# Designing a minibinder against a Bacteroidota four-helix bundle

A lysine stands out on the target's surface, its positive charge set beside a strip of leucines and isoleucines. The target is a four-helix bundle protein from Bacteroidota, possibly one domain of a larger chain, and the binder is a helical design of 92 residues. All structures and binding outcomes here are computed by a model, and none has been measured.

Target sequence: MKRSASSIADCLAEGSARVTTKDKAHFITISYSSAIETVNHIIGAFDLEFITAEEYEYFRLKLDEIANKLNALKNSILKNN

Starting binder: SEAELLMINIRQIDIIVDTLILYVEMFKRSGDSEERERVFEKVEKNMEILDNKLKEIRKIIDTFSDDEKKILKKAFDEAKAKYKELEKLLNQ

Here is the predicted structure of the unmutated complex.
């Protein structure tokens, strides 16, 4: 659980260090999976009343935006090769 | 092109900074102070790496044509502005 909360940034940084386009796209895909795991963490926090419904909607929106940008970046990387 | 590859690198940094901002916002509200401290320490470590990358990219932008430089600098300035917002969040 704790690892999934910070995984997006770690995987994306690892992908930026990789030399091949395929490796970069792979780490972006893992970053996307980590974003999905973070959604599950936020749902749990909301269900346990650690965050408000307004906070939940905000975090959910920001995660959706990040996931969309990850997909767009992956497509740009694959298209350039 | 080399400009397109540099733009991809700038966009990666933009997304990493967005993600770090979200982590800080999520864990500022956490009641678990040990988890919050671990997340902030990890964020600060990533910020040091990003600062170095931003400095290198700023120098590389200067090697491009005026037209390419204008586009790259706009994206760079946006990513750097978010980086500065992240610094501010950590210091609150």
């Amino acid at each position: 659980m704790k690892r999934s909360a910070s995984s997006i940034a770690d995987c994306l940084a690892e992908g930026s260090a990789r030399v091949t386009t395929k490796d970069k796209a792979h780490f972006i895909t893992i970053s996307y999976s980590s974003a999905i795991e973070t959604v599950n963490h936020i749902i749990g926090a909301f269900d346990l009343e650690f965050i408000t419904a307004e906070e939940y909607e905000y975090f959910r929106l920001k995660l959706d935006e990040i996931a969309n940008k990850l997909n767009a970046l992956k497509n740009s990387i694959l298209k350039n090769n | 092109s080399e400009a397109e590859l540099l733009m991809i690198n700038i966009r990666q940094i933009d997304i990493i900074v967005d993600t770090l901002i979200l982590y800080v916002e999520m864990f500022k509200r956490s009641g678990d102070s040990e988890e919050r401290e671990r997340v902030f320490e990890k964020v600060e470590k990533n910020m040091e790496i990003l600062d170095n990358k931003l400095k290198e990219i700023r120098k590389i932008i200067d090697t491009f044509s005026d037209d390419e430089k204008k586009i790259l600098k706009k994206a760079f300035d946006e990513a750097k502005a978010k980086y500065k917002e992240l610094e501010k969040l950590l210091n609150q």

That lysine is the target's K69. The binder's first helix lies along the strip, offering D14 and D18 to K69, while its second helix approaches the target's K2, S6 and D10. Each trial makes substitutions in the binder and is compared with the best design so far.

## The central strip and the target's N-terminal end

What does N9K/I15Y do in the binder's first helix?

Prediction: The variant ranks far lower and is dropped. Originally, N9 grazes the target's K24, and I15 nestles against the target's L12, K69, L70 and L73. The variant has no reliable pose, so its contacts are unknown. Tyrosine may be too large for this space, but the lysine could also contribute.

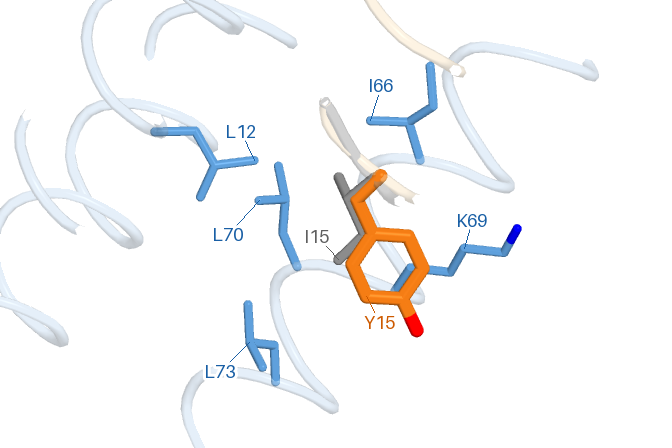
I15Y, laid onto the earlier design's pose, with the old side chain gray, the new one orange and target L12, I66, K69, L70 and L73 blue. These views use one predicted model apiece and draw its polar contacts as dashes; the text goes by what most predictions agree on, which may be fewer bonds.

How does R38W fare in the second helix?

Prediction: It is expected to hurt binding, and R38 stays. The arginine sits near the target's K2, which shares its positive charge. Tryptophan removes that pairing and rests against the target's K2 and S6, while binder I8 gains contact with target S76. These changes look favorable and do not explain the result.

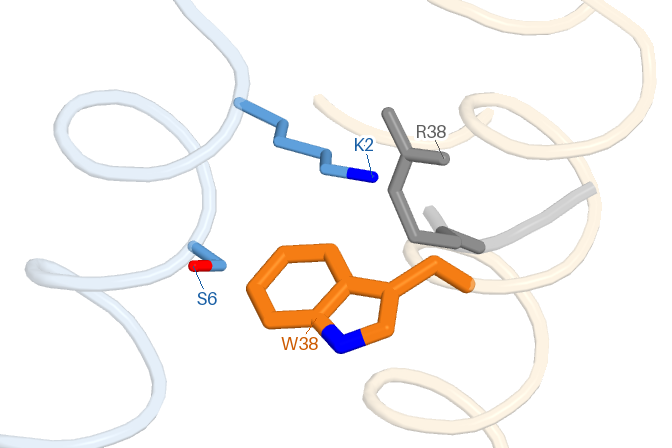
R38W beside target K2 and S6.

What follows from Y23M/K42H, one substitution in each of these helices?

Prediction: The pair ranks higher and becomes the best design so far. M23 keeps the tyrosine's packing on target A5 and S6 but gives up its hydrogen bond to the backbone of target I8. K42 had a salt bridge to target D10 and a hydrogen bond to S6, whereas H42 hydrogen-bonds to D10 alone. Binder F27 and V39 also gain contact with target M1 and K2, respectively. Less bulky or shorter side chains may let the helices settle closer, though neither substitution is tested separately.

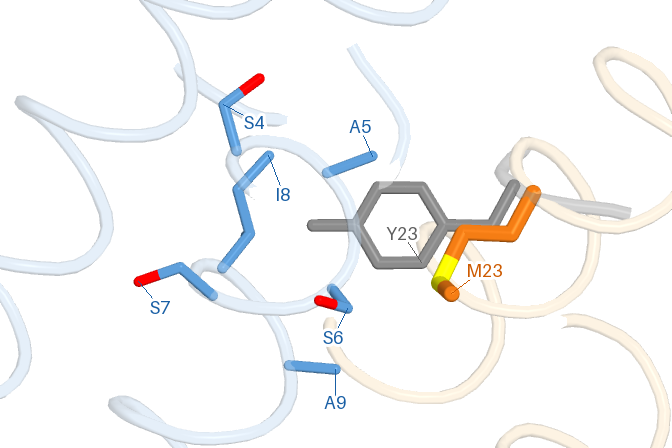
Y23M near target A5, S6, I8 and A9.

## The rim of the interface

Does removing a negative charge with E35Q matter?

Prediction: Predicted binding is essentially unchanged, so E35 remains. The glutamate, in the second helix, only brushes the target's K2, and glutamine finds no lasting partner. The charge probably contributes little here.

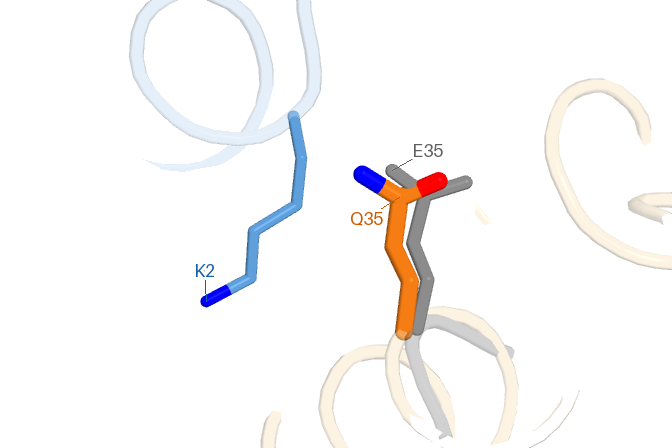
E35Q near target K2.

What about E4W, near the start of the first helix?

Prediction: It ranks about the same and is not kept. E4 hardly reaches the target's N80, while tryptophan lies against the target's T21, I77 and N80. Extra contact at this edge brings no evident reward.

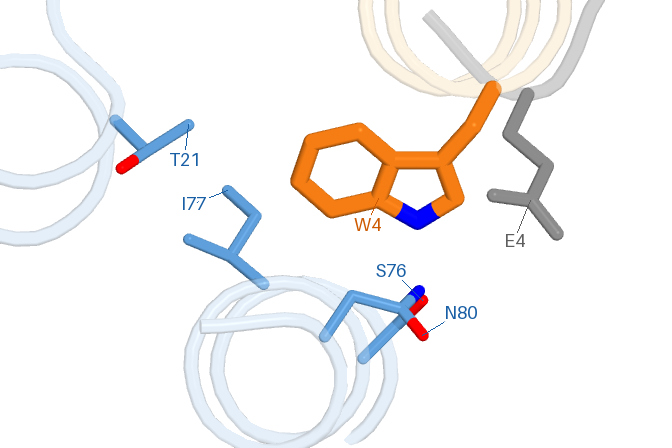
E4W with target T21, S76, I77 and N80.

## Around the target's D10, K2 and K69

What happens with N46H, one helical turn beyond H42?

Prediction: The substitution is predicted to strengthen binding and is carried forward. The asparagine has only marginal contact with target D10. Histidine hydrogen-bonds to that carboxylate and packs against target A9, although binder L22 loses contact with target K62. A ring that offers both a hydrogen-bond donor and a flat surface plausibly suits an aspartate next to an alanine.

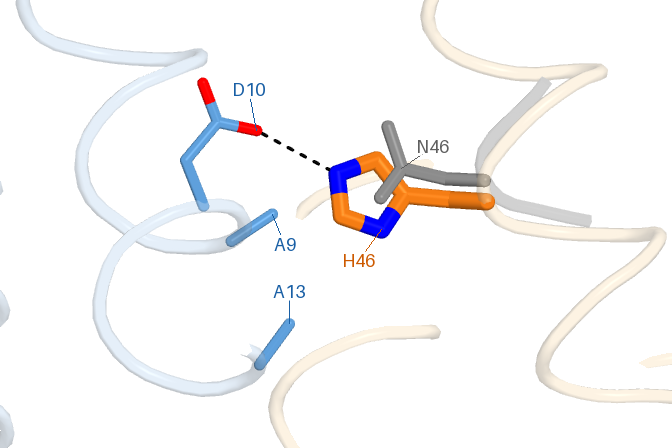
N46H with target A9, D10 and A13.

How does the second helix take V39R?

Prediction: The predicted effect is negative, and V39 is retained. Both valine and arginine lie against the target's K2, but arginine brings a positive charge to a lysine already near binder R38. Binder F27 also loses target M1, while binder R29 gains packing on target E55. Charge repulsion is a reasonable guess at the cause.

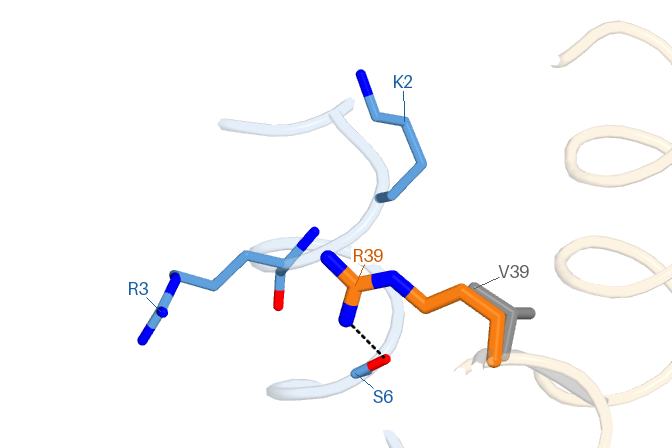
V39R near target K2, R3 and S6.

What comes of D14F in the first helix?

Prediction: Predicted binding is reduced, so the substitution is discarded. D14 forms a salt bridge with the target's K69, which phenylalanine scarcely reaches. Binder L22 regains target K62, and binder K82 trades its like-charged neighbor, target K69, for K62. A large nonpolar ring may be poorly suited to a polar spot where it finds little to pack against.

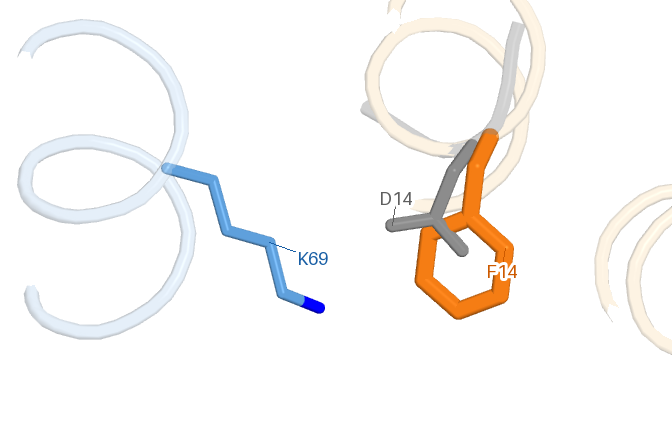
D14F beside target K69.

What is the effect of Q12K/H42F?

Prediction: This variant ranks lower and is set aside. Binder Q12 rests on target S16 and L73, whereas its lysine replacement rests on target L12. F42 covers target S6, A9 and D10 but cannot form the histidine's hydrogen bond to D10. A hydrogen bond from binder K53 to target S16 also disappears. Losing these polar contacts may be costly, though the two substitutions cannot be judged apart.

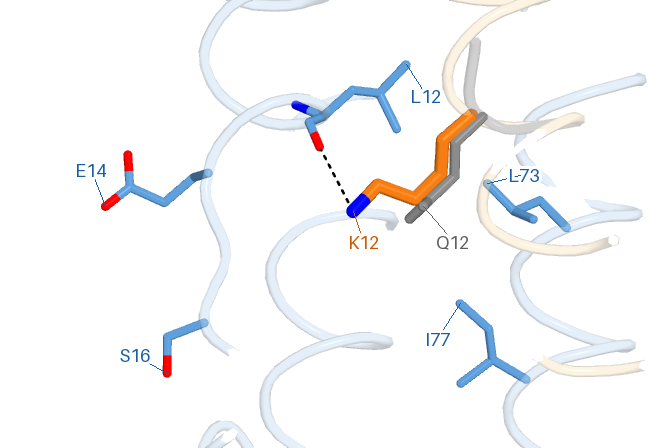
Q12K among target L12, E14, S16, L73 and I77.

## Along the binder's first helix

Does the small change L5I register?

Prediction: The predicted effect is neutral, and L5 stays. Neither leucine nor its isomer holds a consistent contact with the target in this comparison, so the difference in branching probably has little to act on.

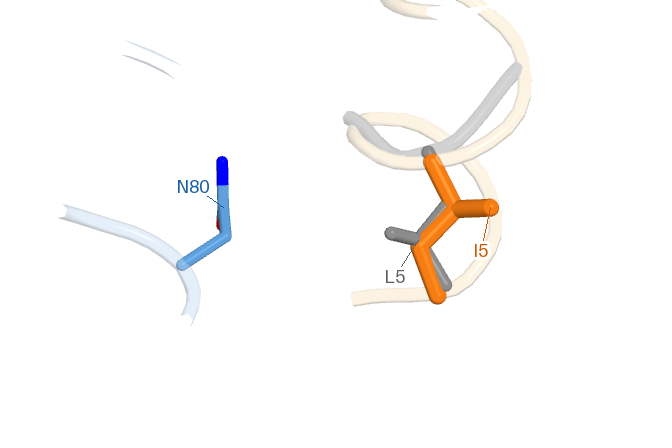
L5I near target N80.

How does I15T/I16L perform at the center of the interface?

Prediction: Predicted binding is improved, and both substitutions join the best design so far. T15 keeps the isoleucine's contacts with target L12, K69 and L70 but lets go of L73. At position 16, packing shifts from target L12 and A13 to A9 and L12. Binder Q12 gains target L12 and binder L22 regains target K62, while binder I8 loses target L73. A smaller residue beside a differently branched one may fit more closely, but the credit belongs to the pair.

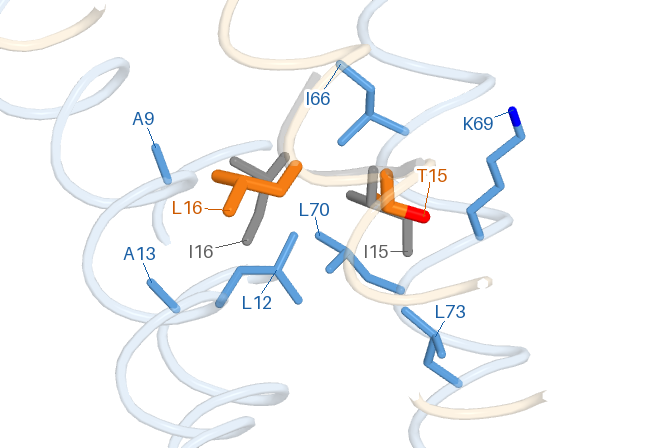
I15T/I16L with target A9, L12, A13, K69, L70 and L73.

What does E4N/L20Y bring?

Prediction: It is predicted to weaken binding greatly and is rejected. N4, like E4, only skims target N80. L20 has little contact with target A9, and tyrosine packs against it. However, binder H46 loses both A9 and its hydrogen bond to target D10, and binder Q12 loses target L12. The tyrosine may push the second helix away, although it is not tested alone.

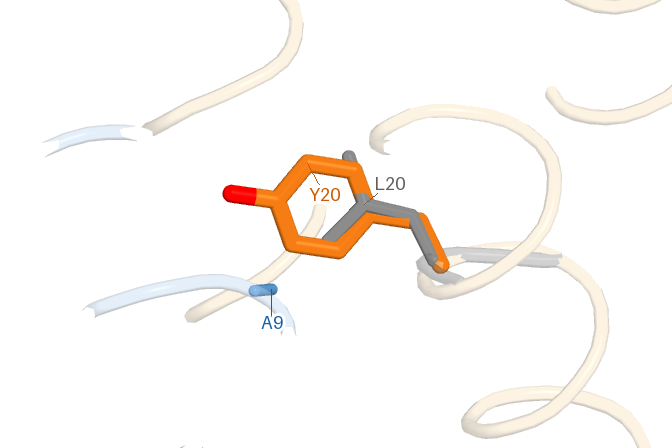
L20Y beside target A9.

And D14N/R29K, which reaches into the loop after this helix?

Prediction: The ranking barely moves, so neither is adopted. N14 loses the salt bridge and only grazes target K69, while K29, like R29, makes faint contact with target E55. The bridge therefore looks dispensable in this pairing, suggesting that the earlier D14F result reflects bulk or nonpolar character as well as charge.

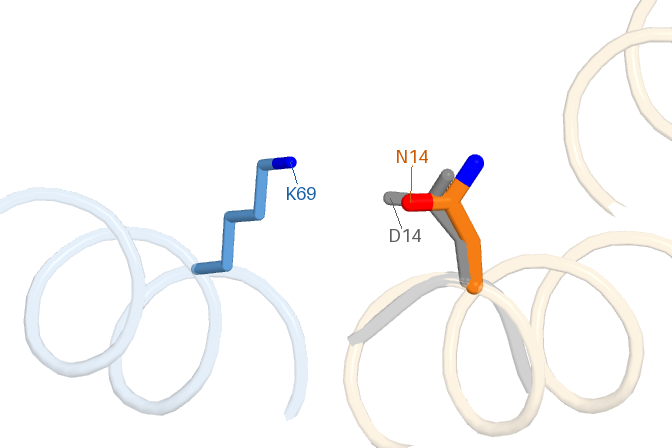
D14N beside target K69.

What changes with T19I?

Prediction: Predicted binding stays about level, and T19 is kept. Isoleucine preserves the threonine's packing on target I8 and A9 and adds target I66. Meanwhile, binder Q12 and L16 lose target L12, and binder D14 loses its salt bridge to target K69. The gain and losses may offset each other.

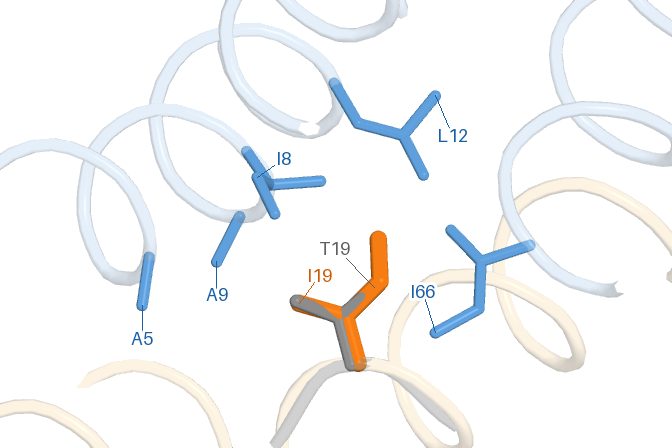
T19I among target A5, I8, A9, L12 and I66.

## Around the target's Y58 and F59

How does L20E/L22Y turn out?

Prediction: It is expected to hurt binding severely and is not carried forward. Beforehand, L20 sits at the fringe of target A9, and L22 fits against target F59, K62 and L63. No dependable pose emerges for the variant. Tyrosine could crowd this largely nonpolar patch, or glutamate could place a charge where it is poorly solvated, and the trial cannot distinguish the two.

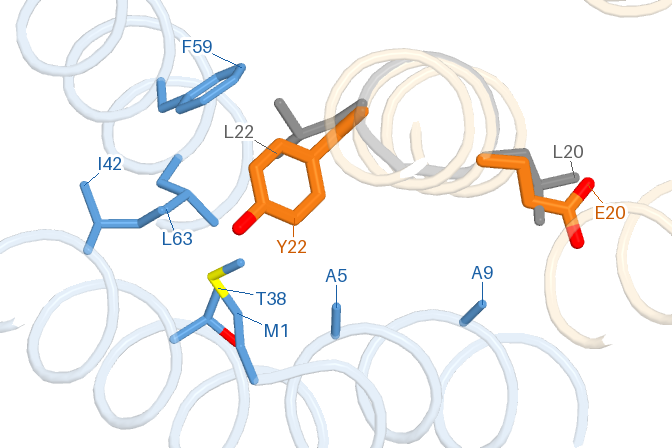
L20E/L22Y, laid onto the earlier design's pose, with target A5, A9, T38, I42, F59 and L63.

What results from E25W/H46V?

Prediction: The pair ranks much lower, leaving the best design so far in place. E25 both packs on and hydrogen-bonds to target Y58, while tryptophan keeps only the packing. V46 has no stable contact, forfeiting the histidine's hold on target A9 and D10. Binder K53 also loses its hydrogen bond to target S16, although binder N9 gains one to target K24. The loss at position 46 fits the earlier N46H result, but either substitution could contribute.

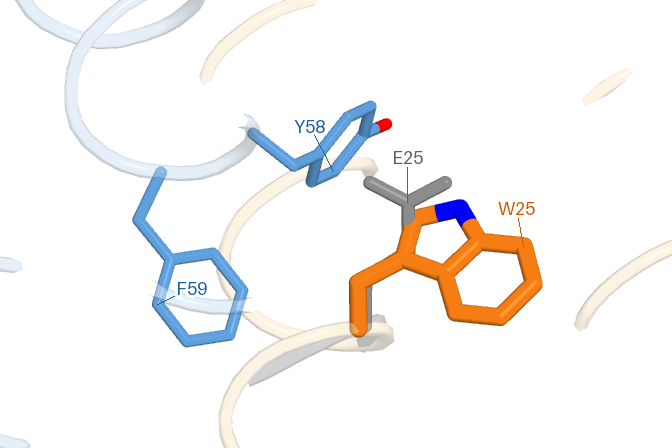
E25W beside target Y58 and F59.

## The whole interface

The overall best design carries I15T/I16L/Y23M/K42H/N46H. It ranks far higher than the starting binder, and its interface is predicted with confidence.

Final binder: SEAELLMINIRQIDTLVDTLILMVEMFKRSGDSEERERVFEHVEKHMEILDNKLKEIRKIIDTFSDDEKKILKKAFDEAKAKYKELEKLLNQ

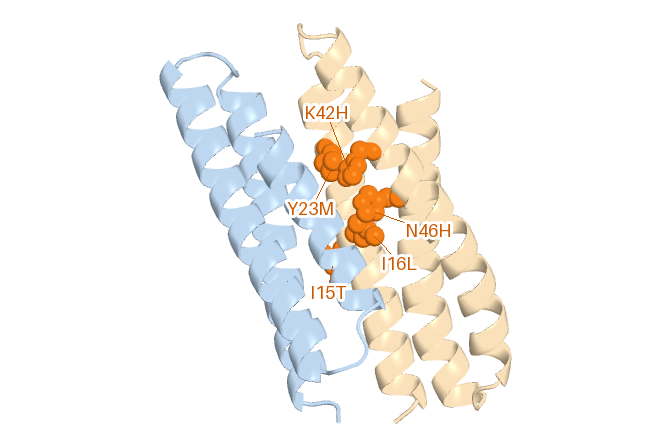
The final complex, with the target pale blue, the binder pale orange and side chains that differ from the start shown as orange spheres.

The predictions favor small to medium side chains along the binder's first helix. T15, L16 and T19 cover the target's I8, A9, L12 and L70, L22 meets its F59 and L63, and flexible M23 lies over its A5 and S6. Around this core, binder D14 and D18 pair with target K69, and binder E25 hydrogen-bonds to target Y58. Position 14 appears to accept a small polar residue without the charge.

On the second helix, the predictions favor hydrogen-bond donors facing target D10, here H42 and H46. The evidence is clearest for H46, which improves predicted binding as a single substitution.

They disfavor aromatic rings at binder positions 14 and 38, and arginine at 39 beside the target's K2. Tyrosine at 15, 20 or 22 also warrants caution, though each is tried only alongside another substitution. Changes at rim positions 4, 5 and 35 make little predicted difference on their own, so the predictions point to a well-fitted center and suitable partners for the target's D10 ahead of added bulk at the edges.